Interviewer: A tryptophan sits in a loop of our target, molybdopterin-guanine dinucleotide biosynthesis protein A from Cyanophyceae, with several aspartates nearby. The binder is a nanobody, and each chain is numbered sequentially.

The target is: MLKDIIQVIPKENYKLYLNFEDNCEGVVDISQLVEFSGIFAPLQDLNYFQTVKVNPEWGTIYWSNGADLDSDVLYSVVISSSLDQ

The starting binder is: QVQLVESGGGLVQAGGSLRLSCAVSGRDFSVTAIGWFRQAPGKEREFVATIRWSRGNTLYADSVKGRFTISRDTAKNMVFLQMNSLKIEDTALYYCAVGRIGVTAGAPYPENYAYWGQGTQVTVSS

This is the structural model for those sequences.
């Protein structure tokens, strides 16, 4: 079942706390998930990184320059981290 | 590692149709968006259409809306571009591309795409 992100909270460094519509939650290190090049290059600036928002229509997270990250990929990462522990 | 193979290009008369295919291979379960881009001689690579892999949301360039349809077959790891009412201006090398991990169809910029095919030529004649 596909799950939308309903809340994002920036943490230290390049980590984001994510809460999904099924109440699954976790912290993802974005620097381990994407390369900070191209449209993601501005994310190296932590002040800009922390401006991330939830897109409630698509259930994703995004930054104002058009960079976005798919909730279904992020959910998969959160679930895999939980199962490995 | 992700690999892409485009097919279905060719020569077609204006007003005609072609269907492009893109076979995606690899062990990457993080595929998020697959798009079609095109490049005519002497021009920059331009966005044509993209599809969000997980949910099927689509986005089209204004120049192709109503004429082109992107679709996917998740069981076969394939993406298709149905091109109808082709115009001479559609002549280009068409590329299939897979987005960076986590990218959705909402960001149709080439910088969002990490893996590219070699392209398939579409030539529209009068």
């Amino acid at each position: 079942m596909l799950k939308d992100i309903i809340q994002v909270i920036p943490k230290e460094n390049y980590k984001l706390y994510l809460n999904f519509e099924d109440n699954c939650e976790g912290v993802v290190d974005i620097s381990q998930l994407v390369e900070f090049s191209g449209i993601f290059a501005p994310l190296q600036d932590l002040n800009y990184f922390q401006t991330v928002k939830v897109n409630p229509e698509w259930g994703t997270i995004y930054w104002s320059n058009g960079a976005d990250l798919d909730s279904d990929v992020l959910y998969s990462v959160v679930i895999s981290s939980s199962l490995d522990q | 590692q992700v690999q892409l193979v485009e097919s279905g290009g060719g020569l077609v008369q204006a007003g005609g149709s072609l269907r492009l295919s893109c076979a995606v291979s690899g062990r990457d379960f993080s595929v998020t968006a697959i798009g079609w881009f095109r490049q005519a001689p002497g021009k920059e690579r331009e966005f044509v259409a993209t599809i969000r892999w997980s949910r099927g949301n689509t986005l089209y360039a204004d120049s192709v809306k109503g004429r082109f349809t992107i679709s996917r077959d998740t069981a076969k790891n394939m993406v298709f571009l149905q091109m109808n009412s082709l115009k001479i201006e559609d002549t280009a090398l068409y590329y299939c591309a897979v987005g960076r991990i986590g990218v959705t169809a909402g960001a149709p910029y080439p910088e969002n795409y990490a893996y590219w095919g070699q392209g398939t030529q579409v030539t529209v004649s009068s």

How do they meet?

Designer: All the complexes here are models, and every outcome is a prediction drawn from them rather than a measurement. That tryptophan is the target's Trp58, and the aspartates are Asp4, Asp68, Asp70 and Asp72. The binder's CDR2 loop brings arginines to this acidic patch, while CDR3 reaches Asp68 and the target's hydrophobic Leu33 and Ile39. Each step changes the working design, the best binder so far.

Interviewer: We begin with Arg55 to Lys in CDR2, plus Val103 to Ile and Asn112 to Tyr in CDR3.

Designer: That is predicted to bind worse. Arg55 lies against the target's Leu2, hydrogen-bonds to the Lys3 backbone and forms salt bridges with Asp4 and Asp72. Lysine keeps the charge but lacks arginine's broad, branched tip, which may matter. The variant has no reliable placement, so its contacts are unknown.

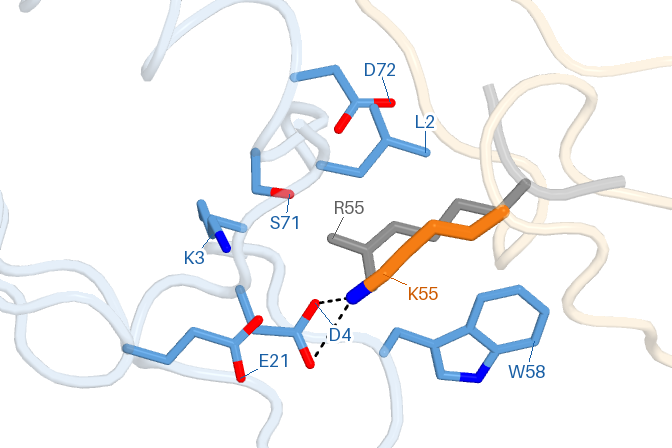
Binder Arg55 to Lys near target Leu2, Lys3, Asp4 and Asp72, with the old side chain gray, the new one orange and target residues blue. Only one of the repeated predictions is pictured each time, with dashes for its possible hydrogen bonds; some don't hold up in repeat predictions, and the text doesn't count them.

Interviewer: What about Ser30 to Ala in CDR1, Arg52 to Phe in CDR2 and Gly102 to Tyr in CDR3?

Designer: By the score it is inferior. Arg52 pairs with the target's Asp70 and Asp72, hydrogen-bonds to Ser71, and meets both the backbone and side chain of Trp58. Phenylalanine cannot supply those polar bonds, a plausible cost, though no clear pose emerges. Ser30 and Gly102 only graze the target.

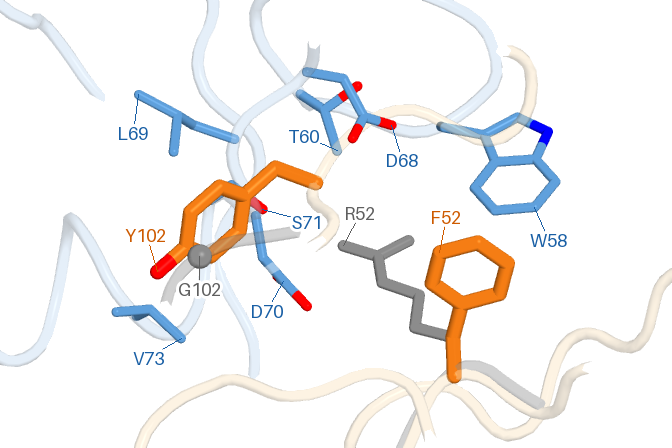
Binder Gly102 to Tyr and Arg52 to Phe, overlaid on the earlier pose, near target Trp58, Asp68 and Asp70.

Interviewer: And Gly106 to Glu with Asn112 to Leu, both in CDR3?

Designer: They score about level with the working design, which stays. Glutamate, like glycine, only brushes the target's Asp68. Leucine keeps the contact with the target's Ile39 and adds Phe40, suitably oily neighbors. Meanwhile binder Arg52 trades its hydrogen bond to target Ser71 for one to the Gly59 backbone.

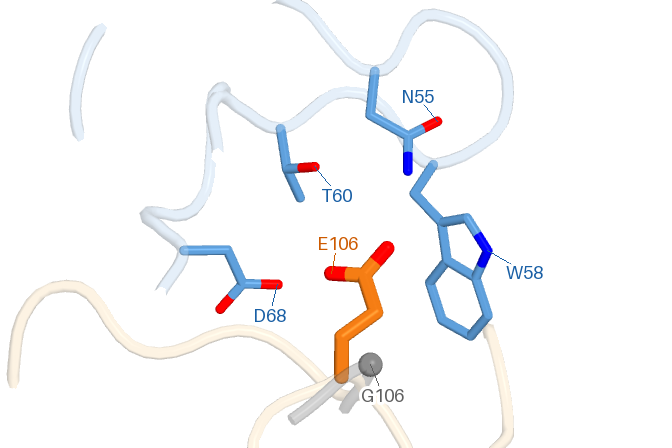
Binder Gly106 to Glu near target Trp58, Thr60 and Asp68.

Interviewer: Suppose we combine Arg52 to Leu with Arg55 to Lys.

Designer: The prediction is worse binding. Both arginines normally pair with the target's Asp72. Leucine removes one charge and lysine reshapes the other, which may explain why the model finds no convincing fit.

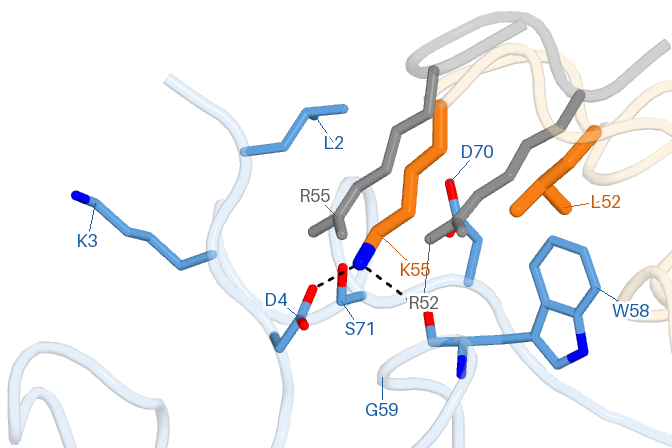
Binder Arg55 to Lys and Arg52 to Leu near target Asp4, Trp58 and Asp70.

Interviewer: Next comes Arg55 to Ser, with Thr104 to Ile in CDR3.

Designer: This variant is inferior by the score. Serine is too short and uncharged to replace Arg55's salt bridges. Thr104 rests on the target's Trp58, Thr60 and Asp68, bonding to Asp68 through both backbone and hydroxyl. Isoleucine lacks that hydroxyl, but with the pose uncertain, I cannot separate the changes.

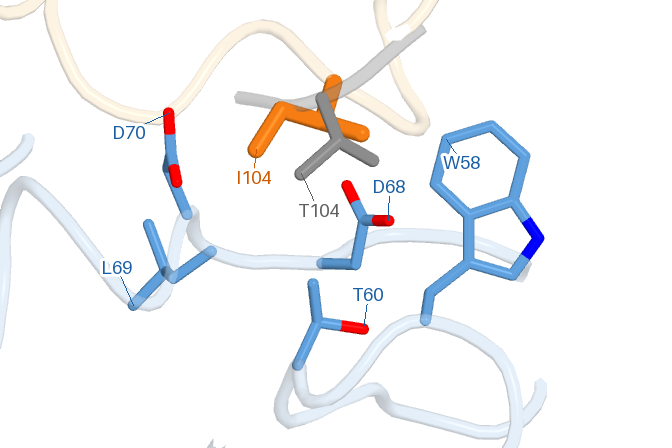
Binder Thr104 to Ile near target Trp58, Thr60 and Asp68.

Interviewer: How do Arg100 to Tyr and Val103 to Arg fare in CDR3?

Designer: They are predicted to bind worse, with no dependable pose. Arg100 has no consistent target contact, and Val103 merely skims the target's Asp68 and Asp70. An arginine near those acids sounds attractive, and the contacts don't explain the loss.

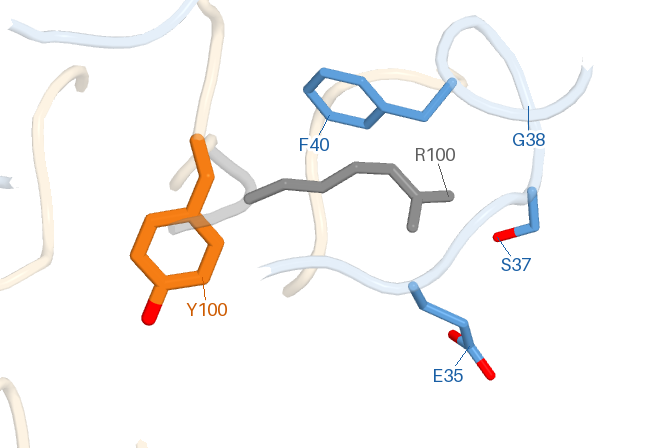
Binder Arg100 to Tyr, overlaid on the earlier pose, near target Ser37, Gly38 and Phe40.

Interviewer: Take Arg52 to Leu together with Thr104 to Lys.

Designer: The score puts it below the working design. Lysine offers a charge near the target's Asp68, yet leucine gives up Arg52's salt bridges, and the complex is unresolved. Positive charge may need a particular position to be useful.

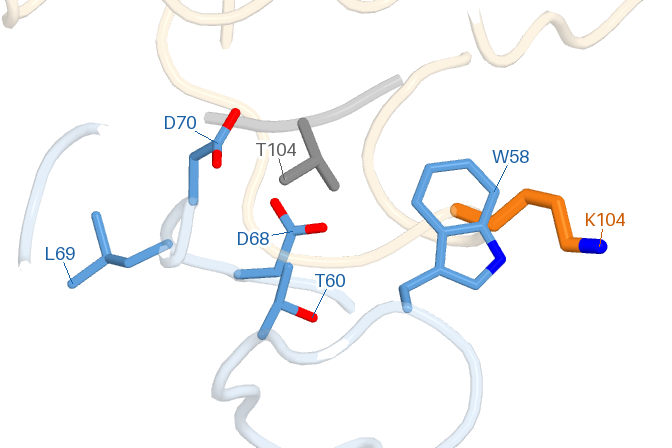
Binder Thr104 to Lys, overlaid on the earlier pose, near target Trp58, Asp68 and Asp70.

Interviewer: What happens with Thr32 to Ser in CDR1 and Asn57 to Arg in CDR2?

Designer: Predicted binding is worse. Thr32 leans on the target's Asp70, and Asn57 on Trp58. Losing a methyl group at one and adding bulk at the other could disturb that packing, though the model gives no firm arrangement to check.

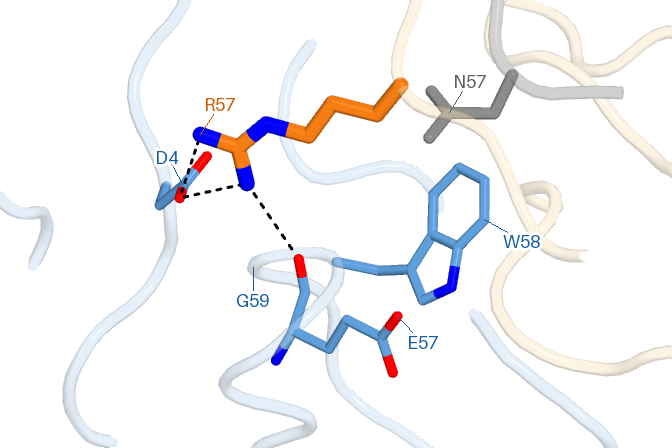
Binder Asn57 to Arg near target Glu57, Trp58 and Gly59.

Interviewer: Now Arg52 to Gly and Gly106 to Lys.

Designer: Inferior by the score. Glycine removes the whole side chain that links the target's Trp58 with Asp70 and Asp72. A lysine near target Asp68 apparently cannot compensate, and the binder's position is left in doubt.

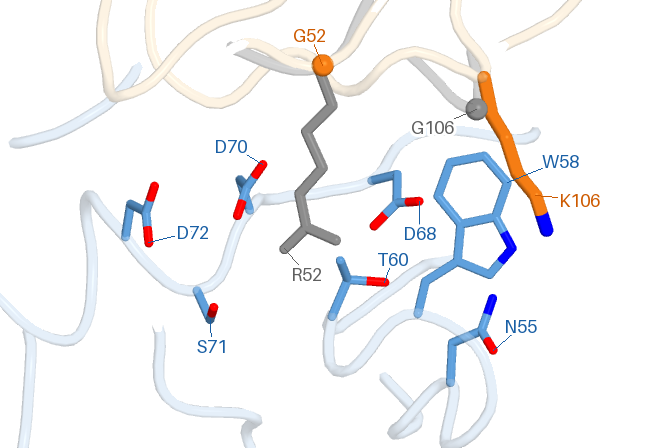
Binder Arg52 to Gly and Gly106 to Lys near target Trp58, Asp68, Asp70 and Asp72.

Interviewer: And Arg55 to Ser with Gly102 to Gln?

Designer: That pair is expected to bind worse, without a settled pose. Serine presumably forfeits the salt bridges to the target's Asp4 and Asp72. Glutamine also adds bulk beside target residues 68 to 70, so either change could contribute.

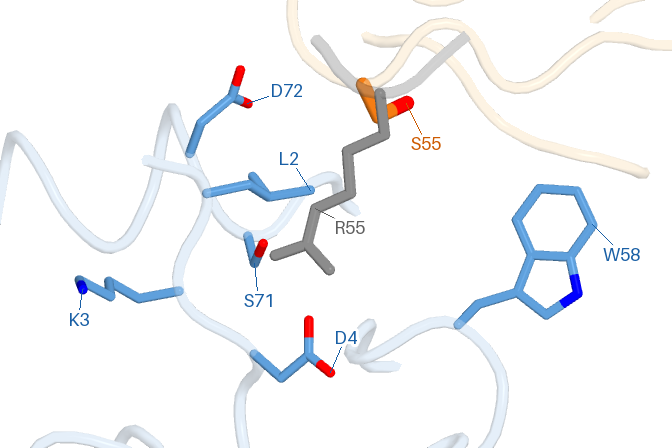
Binder Arg55 to Ser near target Lys3, Asp4 and Asp72.

Interviewer: What of Val103 to Ser and Gly106 to Ile?

Designer: This is superior by the score and becomes the working design. Both positions previously made only glancing contact. Now Ser103 hydrogen-bonds to the target's Asp68 and touches Phe40, while Ile106 packs against Trp58 and Asp68. A hydroxyl suits the acid and a hydrocarbon suits the ring, so both may help. Binder Phe29 also gains target Ser76 and Val77, and binder Ala107 gains Gly66.

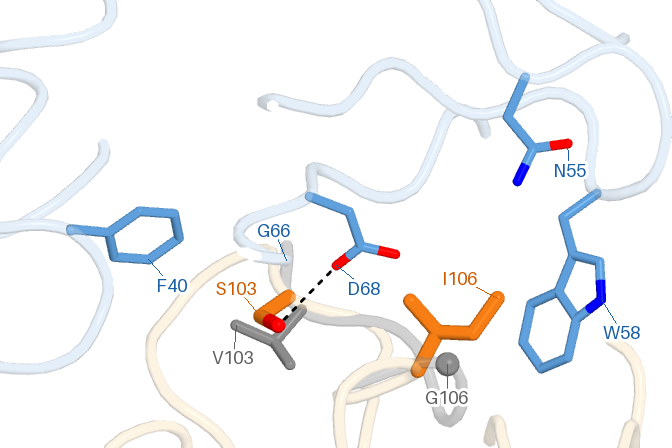
Binder Val103 to Ser and Gly106 to Ile near target Phe40, Trp58 and Asp68.

Interviewer: From there, consider Asp28 to Thr in CDR1, Gly102 to Asn and Thr104 to Ile.

Designer: It is predicted to bind far worse. Asp28 has no regular partner, but Gly102 now makes a backbone-to-backbone hydrogen bond with the target's Asp70, and Thr104 still bonds to Asp68. Disturbing that stretch of CDR3 could be why the variant finds no clear placement.

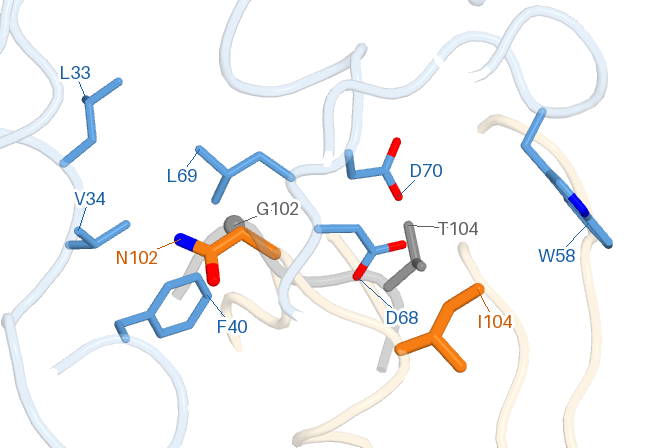
Binder Thr104 to Ile and Gly102 to Asn near target Leu33, Trp58, Asp68 and Asp70.

Interviewer: What about just Gly102 to Asn and Thr104 to Ile?

Designer: Far inferior by the score, so the loss does not require the change at 28. Glycine allows backbone shapes that other residues find harder, and isoleucine drops the hydroxyl bond to target Asp68. Either could hurt in this version of the loop, but the pose is too uncertain to tell.

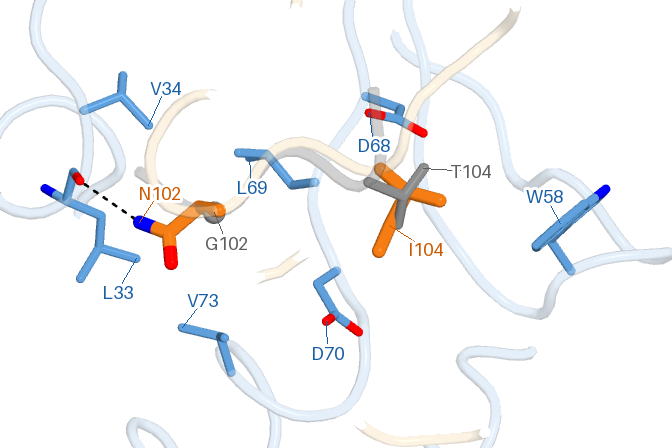
Binder Thr104 to Ile and Gly102 to Asn near target Trp58, Asp68, Asp70 and Val73.

Interviewer: And Gly102 to Asn with Ala107 to Gly, also in CDR3?

Designer: Much worse binding is predicted, with no trustworthy pose. Ala107 sits against the target's Gly66, and glycine would shed its methyl group and loosen the loop. Asn102 recurs in these losses, though never alone.

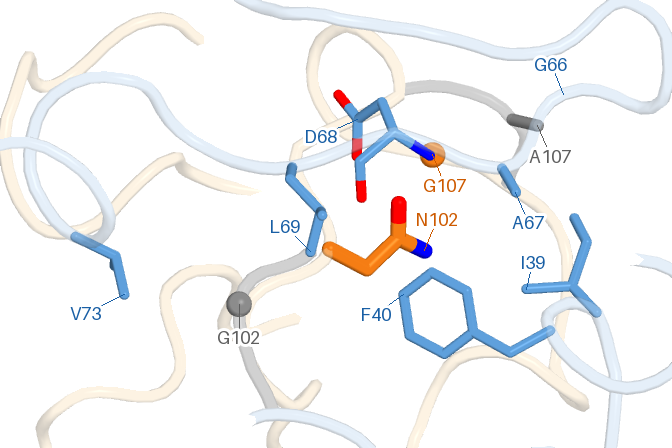
Binder Gly102 to Asn and Ala107 to Gly, overlaid on the earlier pose, near target Gly66, Asp68 and Leu69.

Interviewer: How about Phe29 to Ser in CDR1 with Gly102 to Ile?

Designer: The score rates it far inferior. Phe29 covers the target's Val73, Ser76 and Val77, which little serine could hardly do. Branched isoleucine might also strain the backbone bond to target Asp70. The model cannot place this variant well enough to decide.

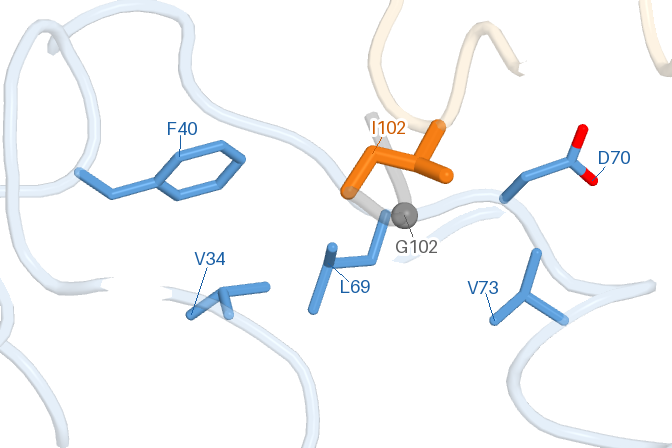
Binder Gly102 to Ile near target Phe40, Asp70 and Val73.

Interviewer: Then Arg52 to Tyr, Gly102 to Glu and Thr104 to Arg?

Designer: Together they are predicted to bind much worse. Tyrosine cannot form Arg52's salt bridges, glutamate puts negative charge by the target's Asp70, and arginine may crowd Thr104's spot against Trp58. These are inferences, since no reliable complex forms in the model.

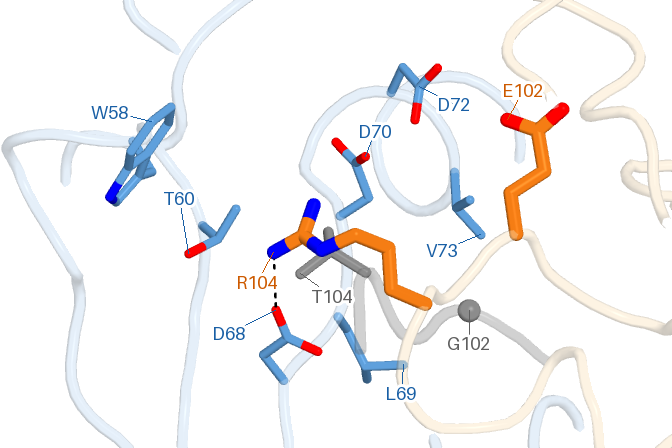
Binder Thr104 to Arg and Gly102 to Glu near target Trp58, Asp68 and Asp70.

Interviewer: What about Ile101 to Pro in CDR3, with Gly102 to Asn and Thr104 to Ile?

Designer: That is predicted to bind better, and all three changes enter the working design. Asn102 keeps the backbone bond to target Asp70, adds a hydrogen bond to the Leu33 backbone and touches Val73. Ile104 loses the hydroxyl bond to Asp68 but keeps the backbone one, resting on Trp58, Thr60 and Asp70. The backbones of binder Ala105 and Ile106 now bond to Asp68 too, and binder Asn112 bonds to the target's Gly66 backbone. Binder Phe29 loses its packing.

Without proline, the same pair scores far lower, so proline makes the difference in this combination. Like Ile101, it only grazes the target's Leu33 and Phe40. I infer that its rigid ring shapes the loop to accommodate the other changes.

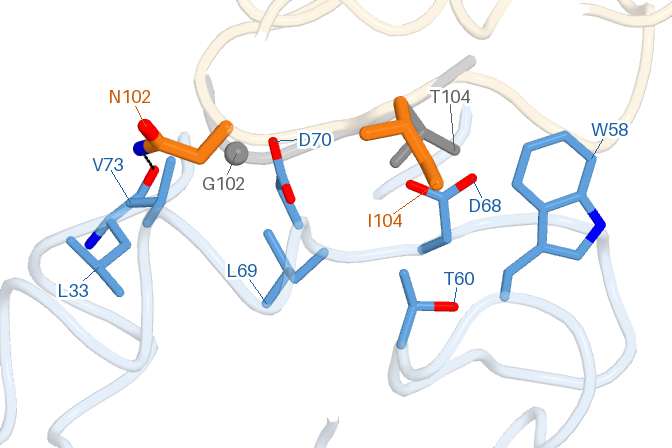
Binder Thr104 to Ile and Gly102 to Asn near target Leu33, Trp58, Asp68, Asp70 and Val73.

Interviewer: And Ser54 to Asp with Arg55 to Lys, both in CDR2?

Designer: By the score, far inferior. Ser54 hydrogen-bonds to the target's Asp72, which aspartate would probably repel. Lysine may also fail to span Arg55's partners, now including target Ser71. The pose is unclear, so I cannot apportion blame.

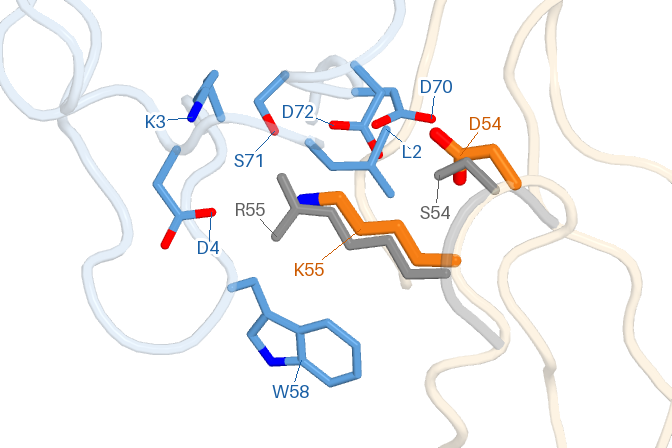
Binder Arg55 to Lys and Ser54 to Asp, overlaid on the earlier pose, near target Asp4, Ser71 and Asp72.

Interviewer: Which design comes out best?

Designer: The one carrying Ile101 to Pro, Gly102 to Asn, Val103 to Ser, Thr104 to Ile and Gly106 to Ile. It is predicted to bind far better than the start, with moderate confidence in the interface.

Its sequence is: QVQLVESGGGLVQAGGSLRLSCAVSGRDFSVTAIGWFRQAPGKEREFVATIRWSRGNTLYADSVKGRFTISRDTAKNMVFLQMNSLKIEDTALYYCAVGRPNSIAIAPYPENYAYWGQGTQVTVSS

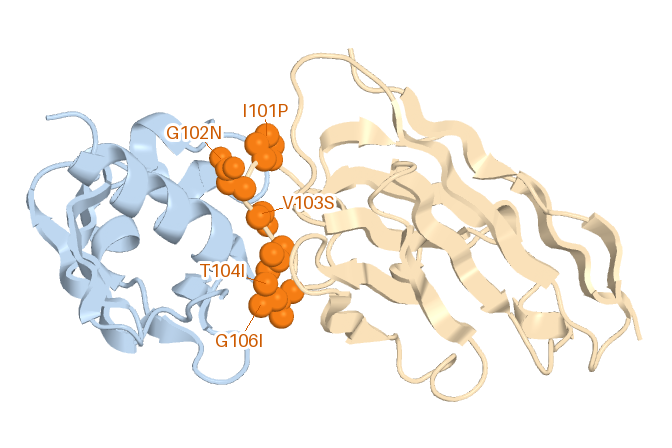
The whole final complex, with the target pale blue, the binder pale orange and side chains that differ from the start as orange spheres.

Interviewer: So what does this target want from a binder?

Designer: The predictions favor arginines at binder positions 52 and 55 against the target's Asp4, Asp70 and Asp72, with a small hydroxyl at 54. In CDR3 they favor Ser103 and backbone hydrogen bonds around target Asp68, and hydrophobic side chains at 104 and 106 against Trp58. Asn102 and Ile104 are favored only together with Pro101.

They argue against replacing either arginine, even Arg55 with lysine, and against acids beside the target's Asp70 or Asp72, although those changes always come with others. Avoid judging a loop change in isolation, because its predicted value can depend on its neighbors.